The starting design was an antibody Fv directed at the protein with UniProt accession O04291.

Target sequence: DANNPAGLLSIAEEALAEFLSKATGTAVDWVQMIGMKPGPDSIGIVAISRNCSGIAARACGLVSLEPMKVAEILKDRPSWLRDCRSVDTLSVIPAGNGGTIELIYTQMYAPTTLAAARDFWTLRYSTCLEDGSYVVCERSLTSATGGPTGPPSSNFVRAEMKPSGFLIRPCDGGGSILHIVDHVDLDAWSVPEVMRPLYESSKILAQKMTVAALRHVRQIAQETSGEVQ

Starting Fv: VH: QITLKESGPTLVKPTQTLTLTCSFSGFSLSYPGMGVGWIRQPPGKALEWLALIDWDDDKYYSTSLKTRLTISKDTSKNQVVLTMTNMDPVDTATYYCARIYSDYYDWFDPWGQGTTVTVSS VL: ELVLTQPPSVSAAPGQKVTISCSGSSSNIGKNYVSWYQQLPGTAPKLLIYDNNKRPSGIPDRFSGSKSGTSATLGITGLQTGDEADYYCGTWDYSLDAVVFGGGTELTVL

Predicted starting complex, target first:
Amino acid sequence: DANNPAGLLSIAEEALAEFLSKATGTAVDWVQMIGMKPGPDSIGIVAISRNCSGIAARACGLVSLEPMKVAEILKDRPSWLRDCRSVDTLSVIPAGNGGTIELIYTQMYAPTTLAAARDFWTLRYSTCLEDGSYVVCERSLTSATGGPTGPPSSNFVRAEMKPSGFLIRPCDGGGSILHIVDHVDLDAWSVPEVMRPLYESSKILAQKMTVAALRHVRQIAQETSGEVQ
Amino acid sequence: QITLKESGPTLVKPTQTLTLTCSFSGFSLSYPGMGVGWIRQPPGKALEWLALIDWDDDKYYSTSLKTRLTISKDTSKNQVVLTMTNMDPVDTATYYCARIYSDYYDWFDPWGQGTTVTVSS
Amino acid sequence: ELVLTQPPSVSAAPGQKVTISCSGSSSNIGKNYVSWYQQLPGTAPKLLIYDNNKRPSGIPDRFSGSKSGTSATLGITGLQTGDEADYYCGTWDYSLDAVVFGGGTELTVL
């Protein structure tokens, strides 16, 4: 049941609902990340949380690209996520509502030689909402969620991605408001205590993933807006 | 087990510079995620935060005291040093160092036992 | 004066419940997590509550915390004579870029 398209869509729609409640609501008890100063050069609003299961980061900022282009850029995870070793899309399934479901295996580099690298087995759901917003949300497939079993992780520690992703809303006059949520459990208890902060810090998560994604889109927007090249 | 211990002079004359060292074990500032803060408590009075330094060398200081404070670290020795200039009798207090996490600079755990500094001529 | 305001003292009988308030503003408690510290006489402070309502290992569940708006509350049930201490709230203030503590509350168990 969970392996057929209707079952996968059910998993995807539940992930989308949870992601949206984090991105624009109070499902996570967010606090502003210290050191991110507002101003004309600011990246945007960045928040973090440890008062949740796992670790979480959120960012919201303006970007000078239309929503579909932003979605395309951010789906190419190796282009902006420094620690991403590989991304294998193992299945692409039409959702029947104009959306797309992907089954993705991702391997990450380890930040230290003292702990094993993490990998992820995820469902990624891309769709356009009625208000013209584009959404790309993603969550791990586990025995609890149902769905197909992923590749074995004999050389990796299987991490869990909780509903995460991008909400990209169109702006008057062009451009987009980009909302990013990263929410993961990296299995910090499998790591020696001295290194555990690398796997439990929402600030490090924000710096490595959430802020990096927003910064990358803005860099491409600047390059694209230059008409003379 | 994480421990921290403050060291430095217990008696300082007015106008002199106080240098306190926090020596710690059980964690390191060579790795991301942690830092050290300094808090003082005058006799019979409330806690007053002074400064902190994070693993990536980010530093923050009490607004009212920042012109008098300098914080630094020696990662290889597991030490953090606080320097406070132009000491005055009102600065008489017990001085504590404590570990912080990088995500929450007001989450101090554990604390050192404290060292009492008297400023008197 | 103080950025965070606490009552100077509270008291109750053994076995009773007390609450200790911590009032702040939108630049601190309104935007950030709150921590609480217990300081027994003659000792260094000890972390009692972090992230508004979480307890470190070894802290019994009769200690609780909560936050609403710009105020935080520490609750202590089943009071024991060993709970006589000073209690401090703490958080980060985004306007000052600084850690702020409350003025402390002296708990007496009568």
């Amino acid at each position: 049941d969970a392996n057929n398209p209707a079952g996968l869509l059910s998993i995807a729609e539940e992930a989308l609902a949870e992601f949206l409640s984090k991105a624009t609501g109070t499902a996570v008890d967010w606090v502003q990340m210290i050191g991110m100063k507002p101003g004309p050069d600011s990246i945007g609003i960045v928040a973090i949380s440890r008062n949740c299961s796992g670790i979480a980061a959120r960012a919201c900022g303006l970007v000078s690209l239309e929503p579909m282009k932003v979605a395309e850029i951010l789906k190419d995870r190796p282009s902006w996520l420094r620690d991403c070793r590989s991304v294998d899309t193992l299945s692409v399934i039409p959702a029947g509502n104009g959306g797309t479901i992907e089954l993705i295996y991702t391997q990450m580099y380890a930040p230290t030689t003292l702990a094993a690298a993490r990998d992820f087995w995820t469902l990624r759901y891309s769709t356009c909402l009625e208000d013209g917003s584009y959404v790309v949300c993603e969550r791990s497939l586990t025995s609890a969620t149902g769905g197909p079993t992923g590749p074995p992780s004999s050389n990796f520690v299987r991490a869990e991605m909780k509903p995460s992703g991008f909400l990209i809303r169109p702006c008057d006059g062009g451009g987009s408001i980009l909302h990013i949520v990263d929410h993961v459990d990296l299995d910090a208890w499998s790591v020696p205590e001295v290194m555990r902060p690398l796997y439990e810090s929402s600030k490090i998560l924000a710096q490595k993933m959430t802020v990096a994604a927003l910064r990358h889109v803005r860099q491409i927007a600047q390059e694209t807006s230059g008409e003379v090249q | 087990q994480i421990t921290l211990k403050e060291s430095g002079p217990t008696l300082v004359k007015p106008t002199q510079t106080l240098t306190l060292t926090c020596s710690f074990s059980g964690f390191s500032l060579s790795y991301p995620g942690m830092g050290v803060g300094w808090i003082r408590q005058p006799p019979g009075k409330a806690l007053e935060w002074l400064a902190l330094i994070d693993w990536d060398d980010d530093k923050y200081y009490s607004t009212s005291l920042k012109t008098r404070l300098t914080i630094s670290k020696d990662t290889s020795k597991n030490q953090v040093v606080l320097t406070m200039t132009n000491m005055d009798p009102v600065d008489t207090a017990t001085y504590y160092c404590a570990r912080i996490y990088s995500d929450y600079y007001d989450w101090f755990d554990p604390w050192g036992q404290g060292t009492t500094v008297t400023v008197s001529s | 004066e103080l950025v965070l305001t606490q009552p100077p003292s509270v008291s109750a009988a053994p076995g009773q419940k007390v609450t200790i308030s911590c009032s702040g503003s939108s630049s601190n408690i309104g935007k950030n997590y709150v921590s609480w510290y217990q300081q027994l006489p003659g000792t260094a402070p000890k972390l009692l509550i972090y992230d508004n309502n979480k307890r470190p290992s070894g802290i019994p569940d009769r200690f609780s915390g909560s936050k609403s708006g710009t105020s935080a509350t520490l609750g202590i049930t089943g009071l024991q004579t060993g709970d006589e201490a000073d209690y401090y709230c703490g958080t980060w203030d985004y306007s000052l870029d600084a850690v702020v503590f409350g003025g402390g509350t002296e708990l007496t168990v009568l």

Binder residues carry H: or L: for the heavy or light chain, target residues have no prefix, and numbering is sequential along each chain. All structures and binding outcomes here were computed, not measured.

The Fv straddled two surfaces. On a helical stretch, H:Tyr31, H:Pro32 and H:Met34 lay against Val194, Leu198 and Pro197, while H:Asp54, H:Asp103 and H:Tyr105 made polar contacts with Lys203. Among the neighbouring strands and loops, aromatic side chains from both chains surrounded Ile34, and H:Tyr104 leaned on Arg50.

## Mutant 1

H:Asp56Tyr was predicted to leave binding about unchanged. The aspartate had no steady partner, whereas the larger tyrosine reached Met36 and Lys37. Contacts with Pro197, Asp29 and Val31 were lost elsewhere, perhaps cancelling the gain.

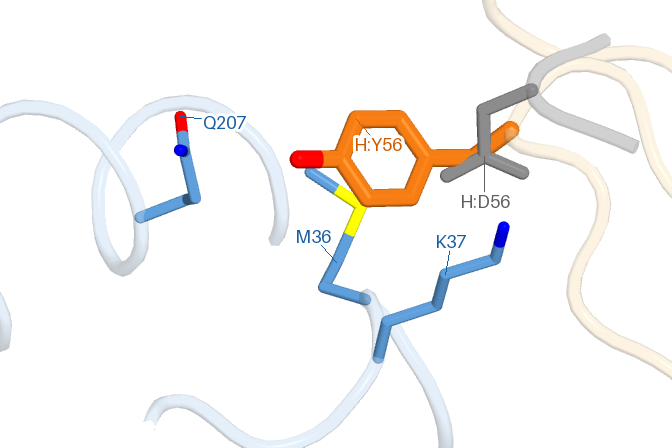
H:Asp56Tyr beside Met36, Lys37 and Gln207, with the old side chain gray, the new one orange and target residues blue. In every panel, a dashed line is a polar contact in that particular model; the text counts only contacts that most of the models share.

## Mutant 2

Together, H:Met34Tyr, H:Gly35Ser and H:Asp56Glu made little difference to predicted binding. The tyrosine kept methionine's contact with Pro197 and added a hydrogen bond to the Glu193 backbone. The serine found no partner, and the glutamate only grazed Lys203 and Gln207.

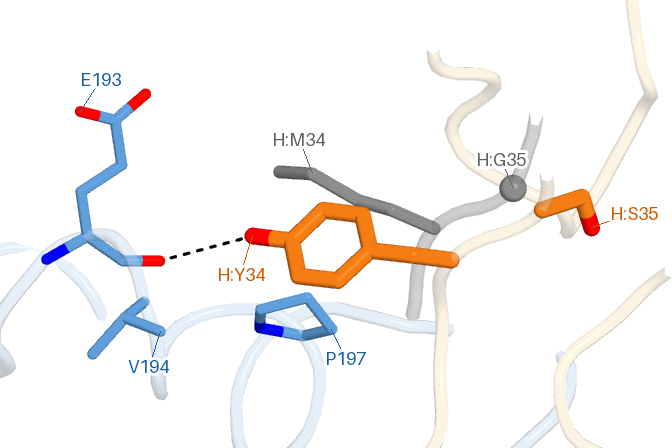
H:Met34Tyr and H:Gly35Ser with Glu193, Val194 and Pro197.

## Mutant 3

With H:Ser102Asp and H:Tyr105Met, predicted binding held level. Methionine still covered Ile34 but lacked the tyrosine's hydrogen bond to Lys203, suggesting that hydrophobic bulk mattered more there. The aspartate, like the serine before it, hardly met the target.

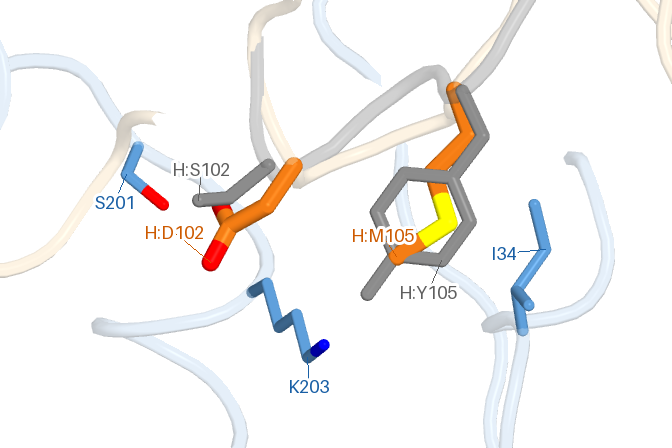
H:Tyr105Met and H:Ser102Asp with Ile34, Ser201 and Lys203.

## Mutant 4

The combination of H:Met34Tyr, H:Gly35Thr and H:Tyr101Arg was predicted to boost binding and became the reference. None of the new side chains held a steady target contact. Hydrogen bonds shifted around Asp29 and Ser49 to Asn51, including a new one from H:Tyr104 to the Ser49 backbone. The effect may have come through loop positioning, and no single swap could be credited.

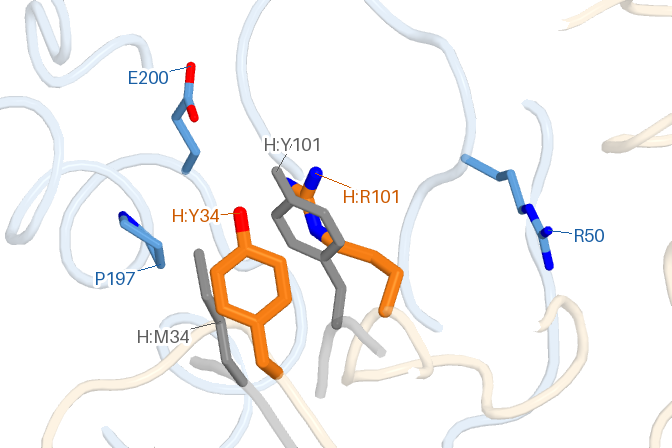
H:Tyr101Arg and H:Met34Tyr with Arg50, Pro197 and Glu200.

## Mutant 5

H:Pro32Glu with L:Lys31His was predicted to diminish binding sharply. The proline had nestled against Leu198 and Ile204, while the lysine had only brushed Val31 and Gln32. The mutant could not be placed reliably, so its contacts were uncertain. Putting a charge against a hydrophobic patch was a plausible cause, although the swaps were not separated.

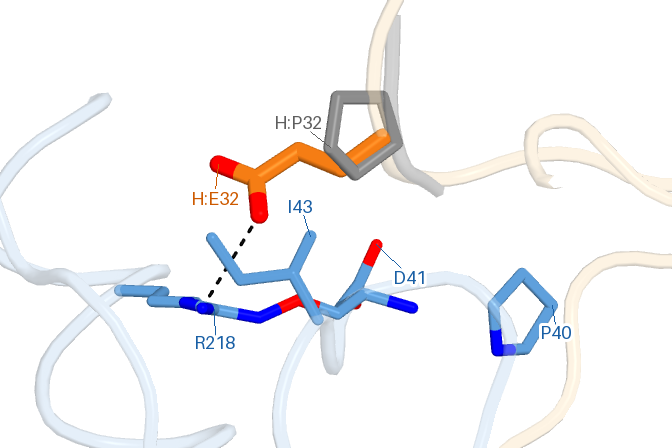
H:Pro32Glu with Pro40, Asp41, Ile43 and Arg218, the old binder overlaid on the new pose.

## Mutant 6

H:Trp55Ser, H:Tyr105Arg and L:Trp92Lys greatly diminished predicted binding. H:Trp55 had rested on Ile204, and the other two rings on Ile34. With polar side chains in their place, the Fv sat differently: the lysine met Thr113, Leu114 and Ala115, the arginine skimmed Tyr109, and the serine had no partner. Losing so much aromatic surface probably undermined the original fit.

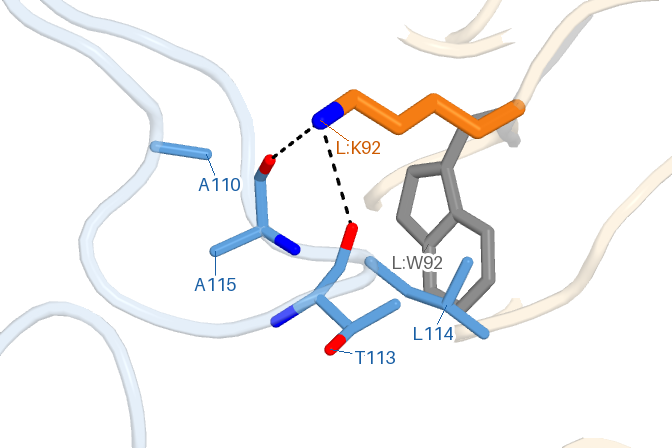
L:Trp92Lys with Ala110, Thr113, Leu114 and Ala115, the old binder overlaid on the new pose.

## Mutant 7

H:Thr35Ser, H:Arg101Tyr and L:Asn53Lys gave a predicted boost in binding, and this mutant, still carrying H:Tyr34, became the reference. The restored H:Tyr101 lightly touched Glu200 and Ser201, where arginine had made no steady contact. The other two positions stayed off the target, so the contacts did not explain the gain.

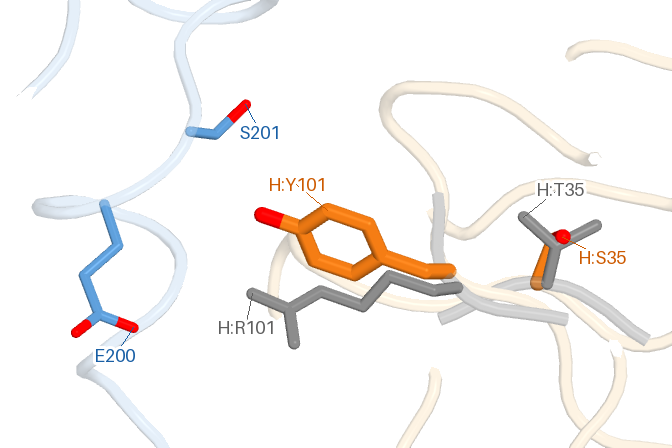
H:Arg101Tyr and H:Thr35Ser with Glu200 and Ser201.

## Mutant 8

On its own, H:Lys59Thr was predicted to diminish binding. Neither side chain engaged the target, suggesting an indirect effect. Lys203 lost its salt bridge to H:Asp54 and its hydrogen bond to H:Tyr105, and H:Tyr60 left Ile34. New contacts with Arg50 and Glu200 apparently did not compensate.

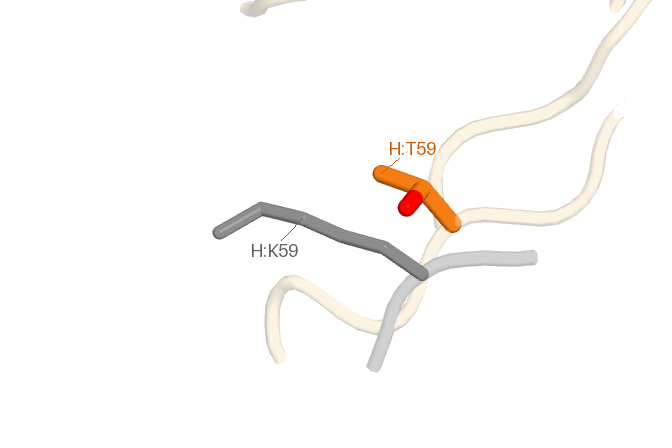
H:Lys59Thr, with no target residue near enough to draw.

## Mutant 9

Pairing H:Lys59Thr with L:Lys53Asn left predicted binding close to the reference. Neither position contacted the target before or after. H:Asp103 and H:Tyr104 gained hydrogen bonds to Ser202, while H:Tyr31 slipped off Val194. Why the threonine was tolerated in this pairing was unclear.

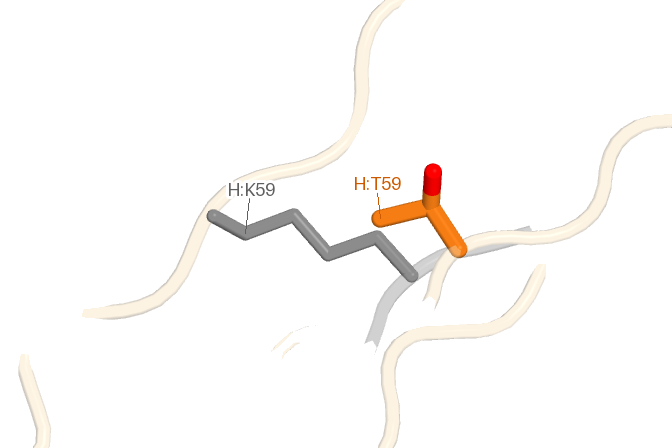
H:Lys59Thr, without any target residue in drawing range.

## Mutant 10

For H:Asp103Ser, predicted binding was steeply diminished. The aspartate had fitted against Ile48, Ser201 and Lys203, hydrogen bonding to Ser201 and the backbone of Ser202 and Lys203. Serine kept only the packing against Lys203. Its short, neutral side chain probably could not replace a carboxylate accepting several hydrogen bonds at once, even with H:Asp58 now forming a salt bridge to Lys203.

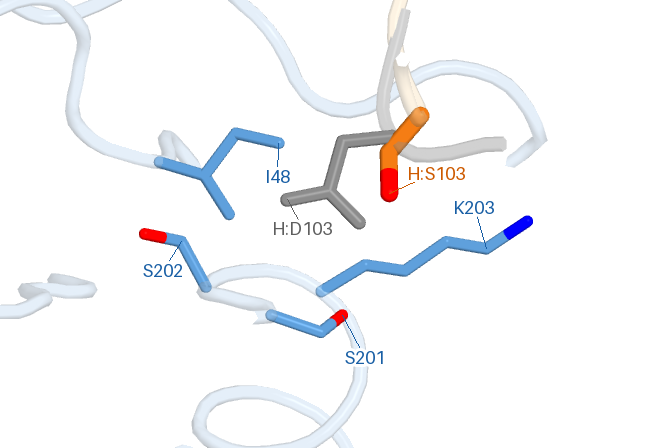
H:Asp103Ser with Ile48, Ser201, Ser202 and Lys203.

## Mutant 11

L:Asn52Lys was predicted to boost binding and was carried forward in the reference. The asparagine had no steady contact, and the longer lysine just reached Asn51, while L:Tyr33 lost its packing against Val31. The gain belonged to this swap, but such slight contact did not account for it.

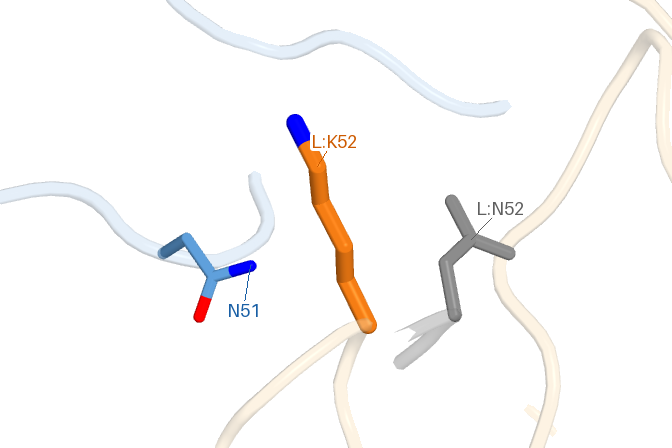
L:Asn52Lys beside Asn51.

## Mutant 12

Combining H:Tyr34Met, H:Ser102Tyr and L:Asn32Asp diminished predicted binding by a wide margin. Methionine kept the Pro197 contact, and the aspartate turned a hydrogen bond with Arg50 into a salt bridge. H:Tyr102 reached Pro197, Glu200 and Ser201 but gave up the serine's backbone hydrogen bond to Lys203. Next door, H:Asp103 lost packing against Lys203, as did H:Tyr104 against Val31 and Ile48. The bulky ring may have displaced CDR-H3, though it was never tested alone.

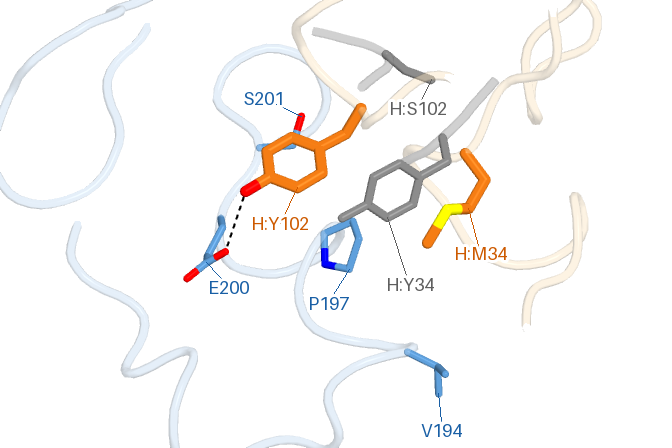
H:Ser102Tyr and H:Tyr34Met with Val194, Pro197, Glu200 and Ser201.

## Mutant 13

H:Lys59Thr and L:Lys53Asn, now alongside L:Lys52, again had no clear effect on predicted binding. Both positions remained without steady target contacts, and L:Asp51 gained packing against Arg50.

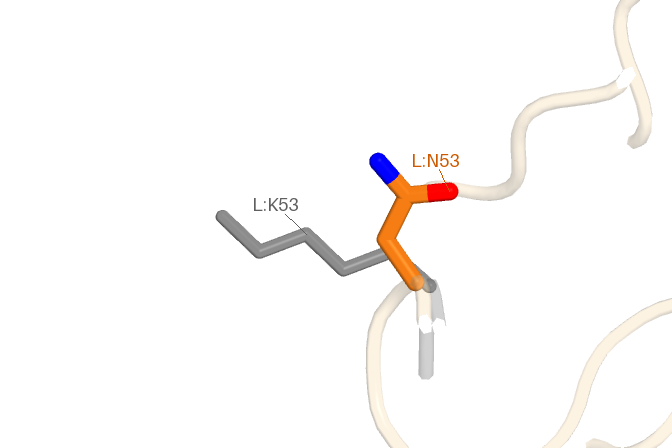
L:Lys53Asn, with no target residue close enough to show.

## Mutant 14

H:Asp56Glu plus L:Lys53Asn was predicted to diminish binding. The longer glutamate formed a hydrogen bond to Gln207 that aspartate had lacked, and the light-chain position stayed out of contact. H:Ser102 lost its backbone hydrogen bond to Lys203, possibly the costlier change. Each swap had also appeared in a neutral combination, so neither could be blamed alone.

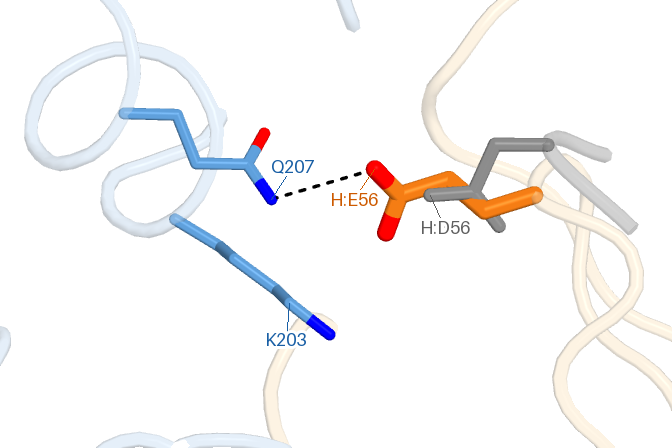
H:Asp56Glu with Lys203 and Gln207.

## The resulting design

The best design was mutant 11, predicted to bind far better than the start. It differed by H:Met34Tyr, H:Gly35Ser, L:Asn52Lys and L:Asn53Lys, and its interface was modelled with confidence.

Final Fv: VH: QITLKESGPTLVKPTQTLTLTCSFSGFSLSYPGYSVGWIRQPPGKALEWLALIDWDDDKYYSTSLKTRLTISKDTSKNQVVLTMTNMDPVDTATYYCARIYSDYYDWFDPWGQGTTVTVSS VL: ELVLTQPPSVSAAPGQKVTISCSGSSSNIGKNYVSWYQQLPGTAPKLLIYDKKKRPSGIPDRFSGSKSGTSATLGITGLQTGDEADYYCGTWDYSLDAVVFGGGTELTVL

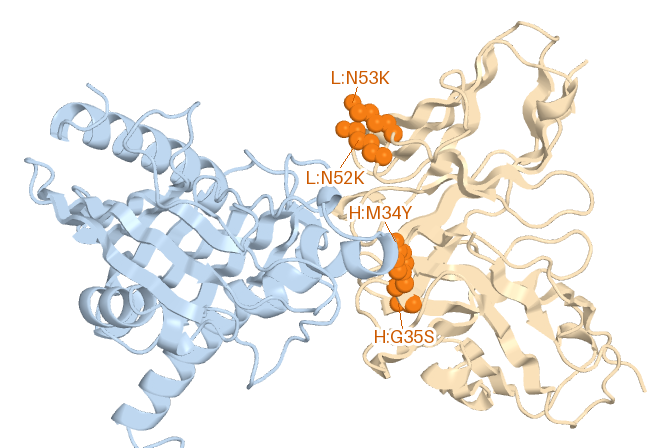
The final complex, with the target pale blue, the binder pale orange and side chains that differ from the start as orange spheres.

The predictions favored an interface built on CDR-H3: a carboxylate at H:Asp103 for Ser201 to Lys203, a compact neighbour at H:Ser102, and the ring of H:Tyr104 across Val31, Ile48 and Arg50. They also favored hydrophobic cover, with H:Tyr105, L:Trp92 and L:Tyr94 around Ile34, and H:Tyr31, H:Pro32 and H:Tyr34 on the helical patch. Arg50 was met by acidic or polar partners in H:Asp106, L:Asp51 and L:Asn32.

Predicted gains came from positions with little direct contact, most clearly L:Lys52. The changes to avoid were shortening H:Asp103 to serine, making H:Lys59Thr alone and, judging from combined swaps, putting bulk at H:Ser102 or charges on the hydrophobic patches. An added hydrogen bond or salt bridge was no guarantee of better predicted binding when central contacts were lost.